The target is an RNA-binding S4 domain-containing protein from Hyphomicrobiales.

Target sequence: MAASARAKRPTPIRLSPSSPRSSNSLKTPSSASALRDPLDSQRVDKWLWHARVVRTRSAATALAAAGYVRVNGTRVAAGQAVRRGDVVTVALDRSVRVMAVQDFSERRGDSTRARGLYRAVRA

Starting minibinder sequence: ESERERLLNEGFEFFSFLMRNSKDAIGSPDYDYAMNLLAAYAAGRKEEFEKYAKIVEERREKYKDEGLYAFFRQ

This is the structural model for those sequences.
């Protein structure tokens, strides 16, 4: 049986709206607010810094200016916004990082948080 | 499958080859082919991936031929 050739989308970011009708109809925003992520995009330089691909944000800016950063195969400026599902490619002298964007954070977190921001292809 | 993995490996190898052997690789069409192959793979865009994989294979074969004969007259 031929499998679908399409890559699977990451799990849709949707918690069941457990719609306890009384809460929902009483304008309790807790379930709606808890399900929304205010960040749907982020500048690629900031995202690379949050993902700990670079040690400083200015390093990400320099890489983009030098043509080392691409989004979906196309060279981008440091201020280019990326969205979930975009593929960020960063060429480094010894390697290339290929990362599908999965998430964003409001601030730079630790290494565990950073690894949650993308799904890597290989090395 | 194993064919997709082989083509992906060829893409990474082509990137490495370009970076080792060209001072201006980043501005070349061959670099674009490599980057598009890798991005298409990560995005799950099968038709696009296959397109660039074929191009990369052809370019790799040309470099092998040119490198061998241009320098040593084989």
């Amino acid at each position: 049986m031929a499998a679908s050739a399409r890559a699977k989308r990451p799990t849709p970011i949707r918690l069941s709206p457990s719609s306890p009708r009384s809460s929902n109809s009483l304008k309790t925003p807790s379930s709606a607010s808890a399900l929304r992520d205010p960040l749907d995009s982020q500048r690629v330089d900031k995202w690379l810094w949050h993902a700990r691909v670079v040690r400083t944000r200015s390093a990400a800016t320099a890489l983009a200016a030098a043509g080392y950063v691409r989004v979906n195969g196309t060279r981008v400026a440091a201020g280019q916004a990326v969205r979930r599902g975009d593929v960020v490619t960063v060429a480094l002298d010894r390697s290339v990082r290929v990362m599908a964007v999965q998430d964003f954070s409001e601030r730079r977190g630790d290494s565990t948080r950073a690894r949650g921001l993308y799904r890597a292809v290989r090395a | 499958e194993s064919e997709r993995e082989r083509l992906l490996n060829e893409g990474f190898e082509f990137f490495s080859f370009l970076m080792r052997n060209s001072k201006d690789a980043i501005g070349s069409p061959d670099y674009d082919y490599a980057m598009n192959l890798l991005a298409a793979y990560a995005a799950g865009r099968k038709e696009e991936f296959e397109k660039y994989a074929k191009i990369v294979e052809e370019r790799r074969e040309k470099y092998k031929d040119e490198g061998l004969y241009a320098f040593f007259r084989q």

All structures and binding effects here are model predictions, and experiments might show otherwise.

Mutant 1 changes the binder's Phe12 to Ala and Met35 to Gln, and ranks far worse than the starting design. Phe12, in the first helix, originally lies against target Val96, Val98, Val121 and Arg122, while Met35, in the second, meets target Arg70 and Thr89. The mutant cannot be placed on the target with confidence. Losing a ring from a valine-rich surface and replacing a nonpolar side chain with an amide could each contribute.

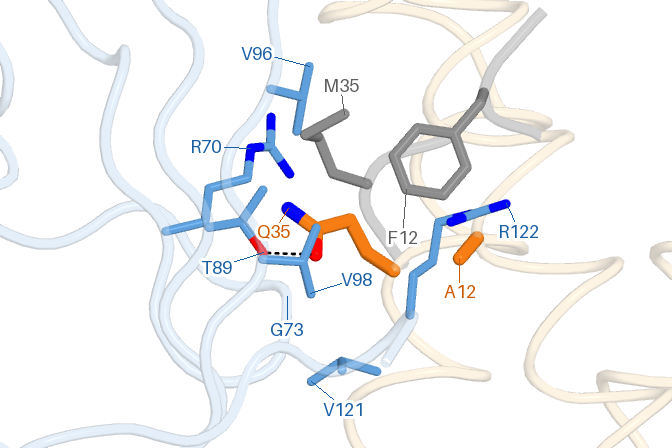
Phe12 to Ala and Met35 to Gln near target Arg70, Thr89, Val96, Val98 and Val121, with old side chains gray, new ones orange and target residues blue. In every panel, a dashed line is a polar contact in that particular model; the description keeps to bonds found in a majority of the models.

Mutant 2 pairs Met35 to Gln with Ala42 to Tyr, and predicted binding is greatly reduced. Binder Ala42, in the second helix, originally rests against target Val87, where a tyrosine ring may not fit. No reliable complex emerges, and the glutamine is again an equally plausible cause.

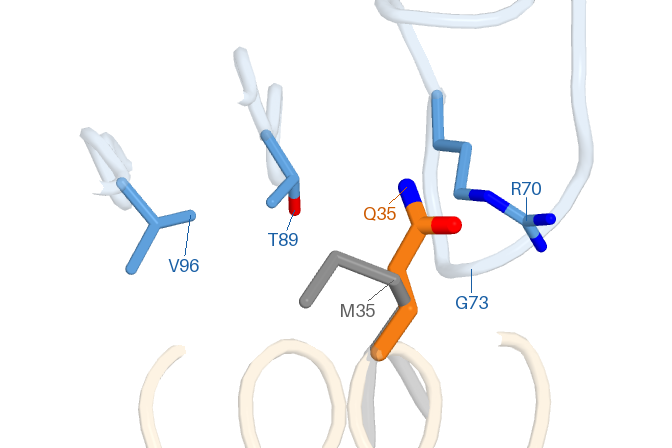
Met35 to Gln, laid onto the earlier design's pose, near target Arg70, Gly73 and Thr89.

Leu38 to Gln and Ala43 to Gln, in mutant 3, are computed to be highly unfavorable together. In the binder's second helix, Leu38 covers target Val98, whereas Ala43 only grazes target Val87. The new binding mode is uncertain, but an amide would plausibly be a poor substitute for leucine against a valine.

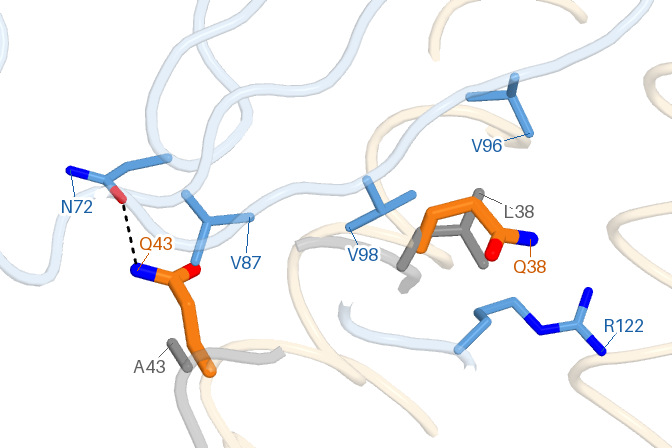
Leu38 to Gln and Ala43 to Gln near target Val87, Val96 and Val98.

Mutant 4, with Met35 to Glu and Ala39 to Arg, is predicted to bind far worse. Binder Ala39 originally fits against target Asn72 and Val87. Although Glu35 could in principle pair with target Arg70, no dependable arrangement is found. Burying charged groups where nonpolar side chains sat may cost too much.

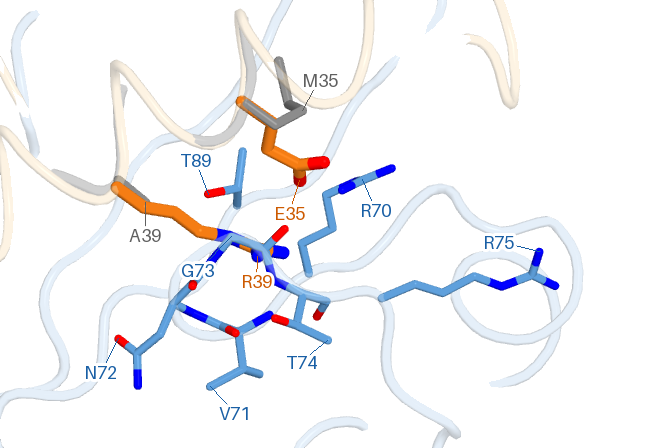
Met35 to Glu and Ala39 to Arg, laid onto the earlier design's pose, near target Arg70, Asn72 and Thr89.

Mutant 5 combines Ala25 to Pro with Met35 to Val and ranks far better, becoming the best design so far. Binder Val35 keeps methionine's contacts with target Arg70 and Thr89, while position 25, in the loop between the helices, makes no lasting contact as either residue. The contacts therefore do not explain the gain. A compact valine may have less flexibility to lose on binding, or proline may steady the loop. Both substitutions are carried forward.

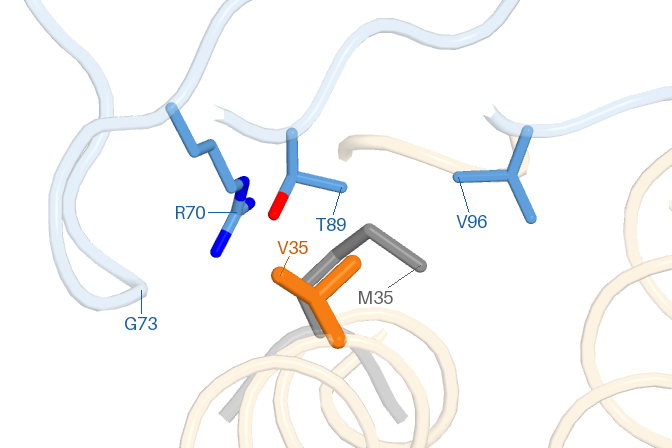
Met35 to Val near target Arg70, Gly73 and Thr89.

In mutant 6, Phe15 to His and Ile26 to Pro improve predicted binding over mutant 5. Binder His15, in the first helix, touches target Ala91 and Val96 as phenylalanine did, and Pro26 retains isoleucine's contacts with the target loop at Gly67 and Tyr68. Binder Met19 newly reaches target Tyr68, suggesting that this region settles more closely, though neither substitution can be credited alone. Both are kept, and this is now the best design so far.

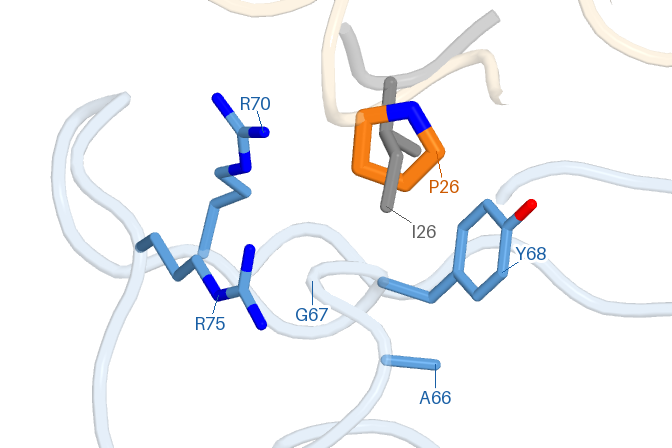
Ile26 to Pro near target Ala66, Gly67 and Tyr68.

Mutant 7 carries His15 to Phe and Tyr41 to Val, a pair predicted to be very harmful relative to mutant 6. Binder Tyr41, in the second helix, previously leans on target Val121, and the mutant has no trustworthy placement. Since earlier designs accommodate Phe15, the likelier cause is shortening residue 41, which may leave that valine uncovered.

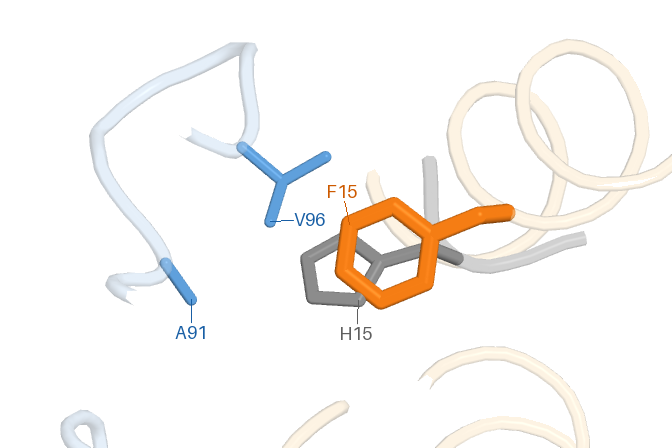
His15 to Phe near target Ala91 and Val96.

With Gly27 to Arg and Val35 to Ile, mutant 8 leaves predicted binding essentially unchanged. Binder Ile35 meets target Arg70, Gly73 and Thr89 just as valine does in mutant 6, so either branched side chain seems to fit. Arg27 in the binder loop brushes target Arg75, where glycine made no stable contact. Elsewhere, binder Pro26 gains target Ala66, but binder His15 loses target Ala91 and binder Arg20 approaches the like-charged target Arg94. These shifts may offset one another, and neither substitution is kept.

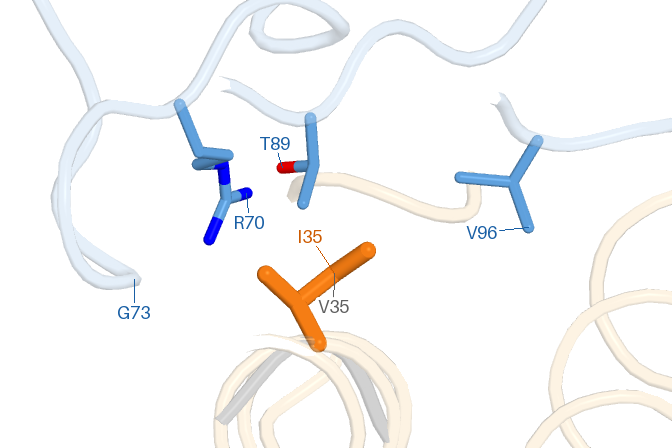
Val35 to Ile near target Arg70, Gly73 and Thr89.

Mutant 9 introduces Leu8 to Tyr and Ala39 to Gly, and ranks far below mutant 6. In the binder's first helix, Tyr8 keeps leucine's contact with target Val121 and adds target Arg122, but Phe12 loses both, along with target Val98. Gly39 hardly reaches target Val87, which alanine covered. New contacts from binder Leu38 to target Val96 and binder Ala42 to target Val121 do not compensate. Tyrosine may displace Phe12, and glycine may also weaken the second helix.

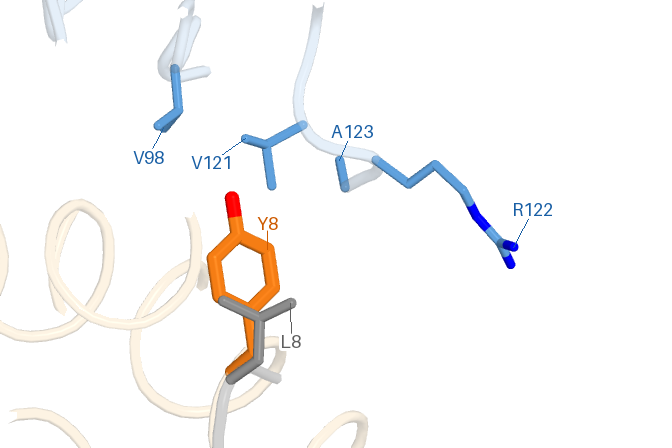
Leu8 to Tyr near target Val98, Val121 and Arg122.

Pro26 to Val and Val35 to Ile, in mutant 10, are predicted to be harmless but bring no gain, and are not retained. Binder Val26 still meets target Gly67 and Tyr68, and Ile35 keeps target Arg70 and Thr89 while losing Gly73. Binder His15 and Met19 both lose target Ala91, suggesting that this contact is not essential.

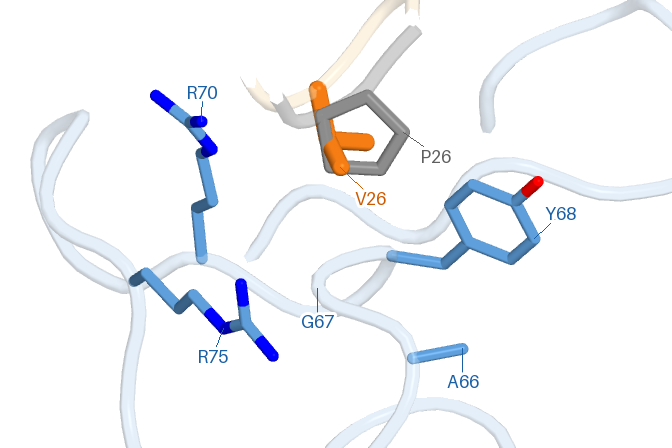
Pro26 to Val near target Ala66, Gly67 and Tyr68.

Predicted binding drops sharply in mutant 11, which changes Tyr31 to Trp and Ala43 to Phe. In the best design so far, binder Tyr31 of the second helix lies against target Tyr68 and Arg70, and Ala43 skims target Val87. Either enlargement could crowd the interface, but without a credible complex the cause remains open.

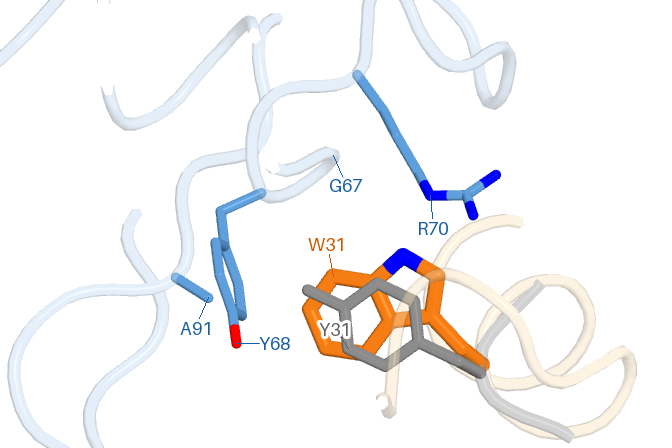
Tyr31 to Trp near target Tyr68 and Arg70.

Mutant 12, Pro26 to His with Asn36 to Tyr, is computed to be strongly unfavorable. Binder Pro26 previously sits against target Gly67 and Tyr68, and Asn36, in the second helix, lightly touches target Asn72 and Gly73. The mutant's position is unresolved. Both sites face target loops that may leave little room for an aromatic ring.

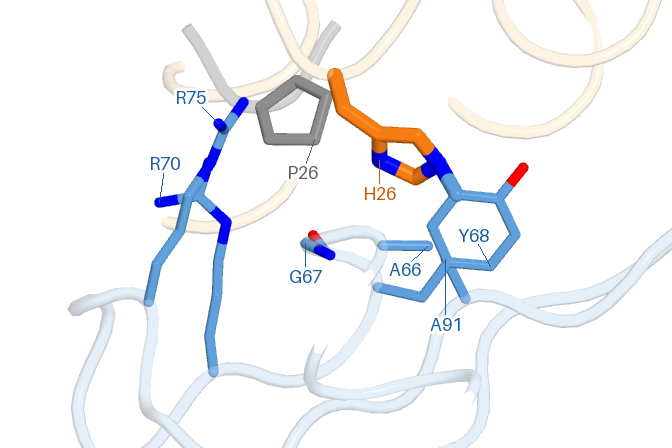
Pro26 to His near target Gly67, Tyr68 and Arg75.

Mutant 13 makes Phe12 to Gln and Pro26 to Phe, and is predicted to bind much worse than mutant 6. Binder Gln12 gives up the three target valines and only brushes target Arg122. Phe26 keeps target Gly67 and Tyr68 and adds a backbone hydrogen bond to target Arg75, while binder Leu38 gains target Val96 and binder Met19 loses target Tyr68. The loss of nonpolar packing at position 12 probably outweighs the additions.

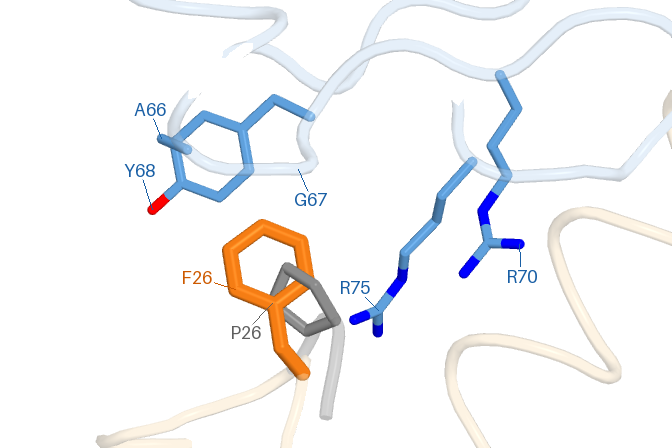
Pro26 to Phe near target Gly67, Tyr68 and Arg75.

For mutant 14, Pro26 to Asp and Val35 to Asn are predicted to be very harmful. They replace the nonpolar binder side chains facing target Gly67 and Tyr68 and target Arg70, Gly73 and Thr89, respectively, and no convincing complex results. Despite the nearby target arginines, these sites seem to reward packing over polar groups, which must shed water to bind.

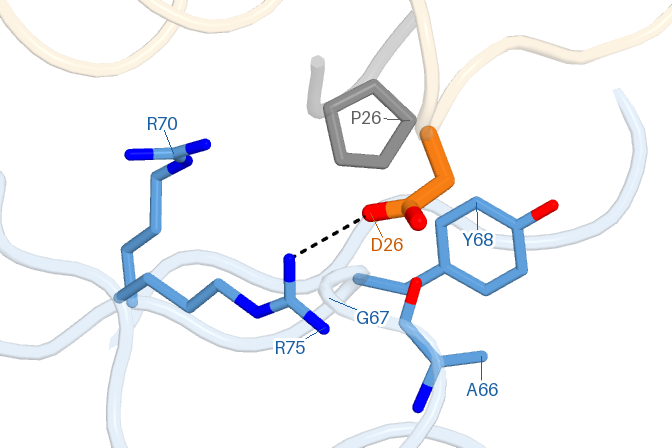
Pro26 to Asp near target Tyr68, Arg70 and Arg75.

Mutant 15 has Asn9 to Arg and Ala39 to Asp, and ranks far worse, with no well-defined binding mode. Binder Asn9, in the first helix, previously forms a hydrogen bond with target Arg122, which an arginine might repel. Asp39 would press a charge against target Val87, an unsuitable partner. Either could account for the decline.

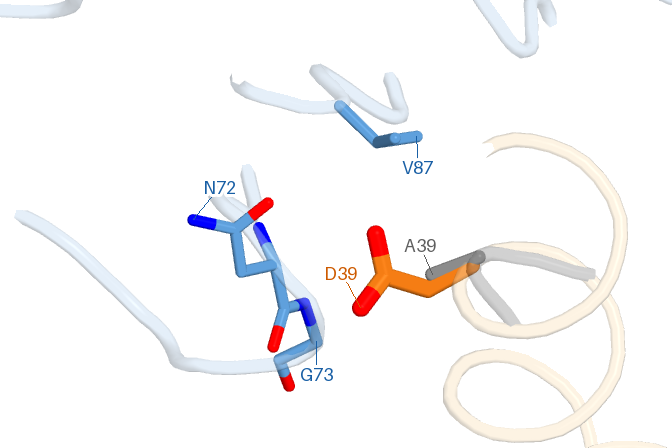
Ala39 to Asp, laid onto the earlier design's pose, near target Asn72, Gly73 and Val87.

His15 to Ile and Pro25 to Ala reduce predicted binding in mutant 16. Binder Ile15 keeps target Val96 but loses Ala91. Ala25 lacks the light touch on target Tyr68 that proline has in mutant 6, and binder Met19 loses that tyrosine too. A looser loop would fit this result and that of mutant 5, although the isoleucine may share responsibility.

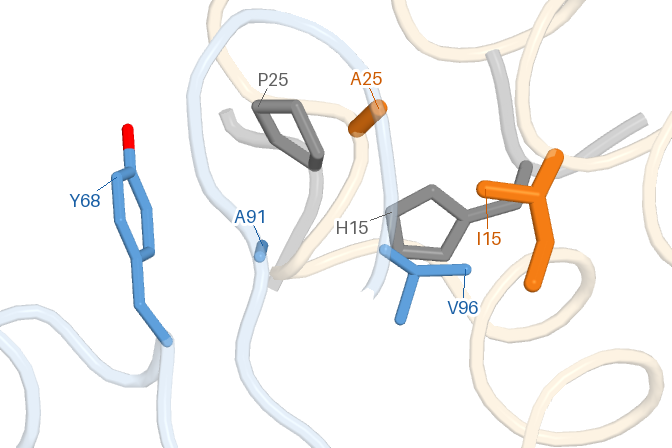
His15 to Ile and Pro25 to Ala near target Tyr68, Ala91 and Val96.

Mutant 17, with Asn9 to Trp and Pro26 to Leu, ranks about level with mutant 6 and does not replace it. Binder Trp9 loses the hydrogen bond to target Arg122 and finds no stable partner, while Leu26 preserves contact with target Gly67 and Tyr68. Binder Met19 leaves target Tyr68 and Ala91. The hydrogen bond thus appears dispensable, pointing to aspartate or charge repulsion, rather than the lost bond, in mutant 15.

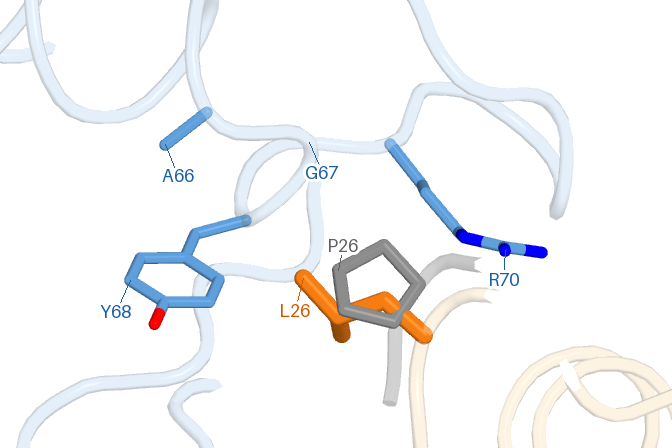
Pro26 to Leu near target Ala66, Gly67 and Tyr68.

In mutant 18, Val35 to Ser and Ala42 to Asp are computed to be highly unfavorable, and the binder cannot be positioned reliably. Serine offers less nonpolar surface to target Arg70, Gly73 and Thr89, and aspartate puts a charge where alanine met target Val87. Both plausibly weaken the packing of the binder's second helix.

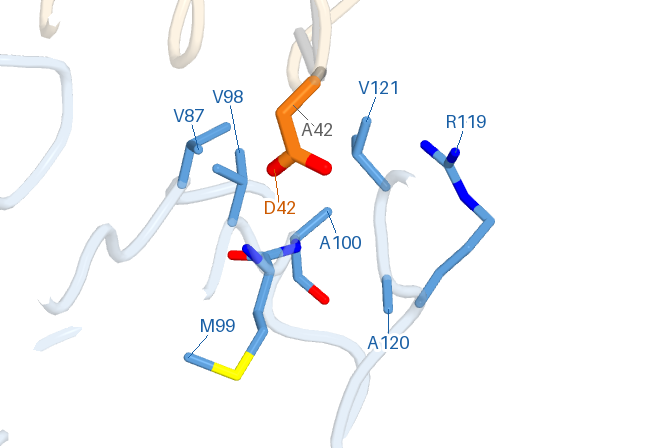
Ala42 to Asp, laid onto the earlier design's pose, near target Val87, Val98, Arg119 and Val121.

Mutant 19 joins Phe12 to Ala with Tyr41 to Arg, and predicted binding is greatly reduced. Binder Ala12 retains only target Arg122, and both Arg41 and binder Leu8 lose target Val121. Binder Leu38 picks up target Val96 and binder Ala42 picks up target Val121, but these contacts apparently cannot replace two aromatic rings.

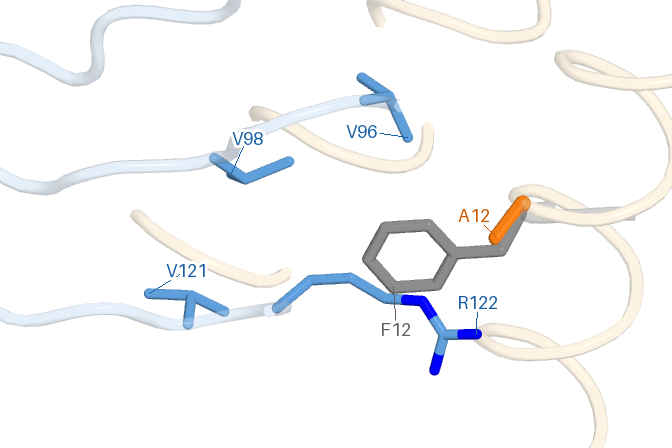
Phe12 to Ala near target Val96, Val98, Val121 and Arg122.

The best design overall is mutant 6, carrying Phe15 to His, Ala25 to Pro, Ile26 to Pro and Met35 to Val. It ranks far better than the starting design, and its interface is predicted with confidence.

Final sequence: ESERERLLNEGFEFHSFLMRNSKDPPGSPDYDYAVNLLAAYAAGRKEEFEKYAKIVEERREKYKDEGLYAFFRQ

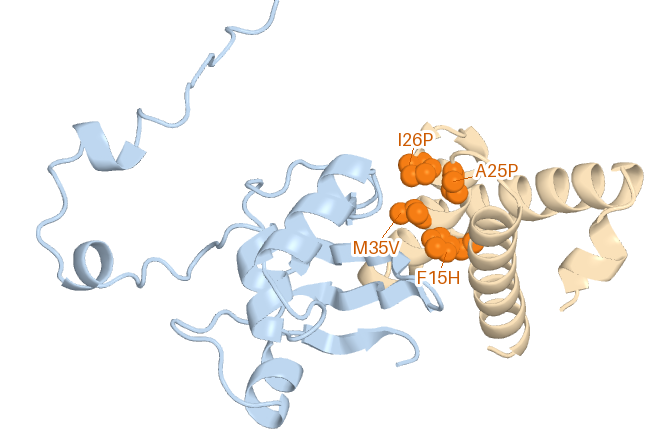
The final complex, with the target pale blue, the binder pale orange and the side chains that differ from the start as orange spheres.

The predictions favor a binder that covers the target's strands with closely fitting nonpolar side chains, though paired substitutions make each position's preference an inference. Binder Phe12 appears central, spanning target Val96, Val98 and Val121, supported by Leu8, Leu38 and Tyr41. Binder position 35 suits valine or isoleucine against target Arg70 and Thr89, and positions 39 and 42 suit alanine against target Val87. Near target Gly67 and Tyr68, the predictions favor binder Pro25 followed by proline or an aliphatic residue, with His15 and Met19 nearby. Binder Tyr31 lies against target Tyr68 and Arg70, and binder Asp32 forms a salt bridge to that arginine whose importance is untested, while the hydrogen bond from binder Asn9 seems optional. The predictions argue against shrinking binder residues 12 or 41, placing polar or charged groups at 35, 38, 39 or 42, and adding bulk at 8, 31, 36, 42 or 43.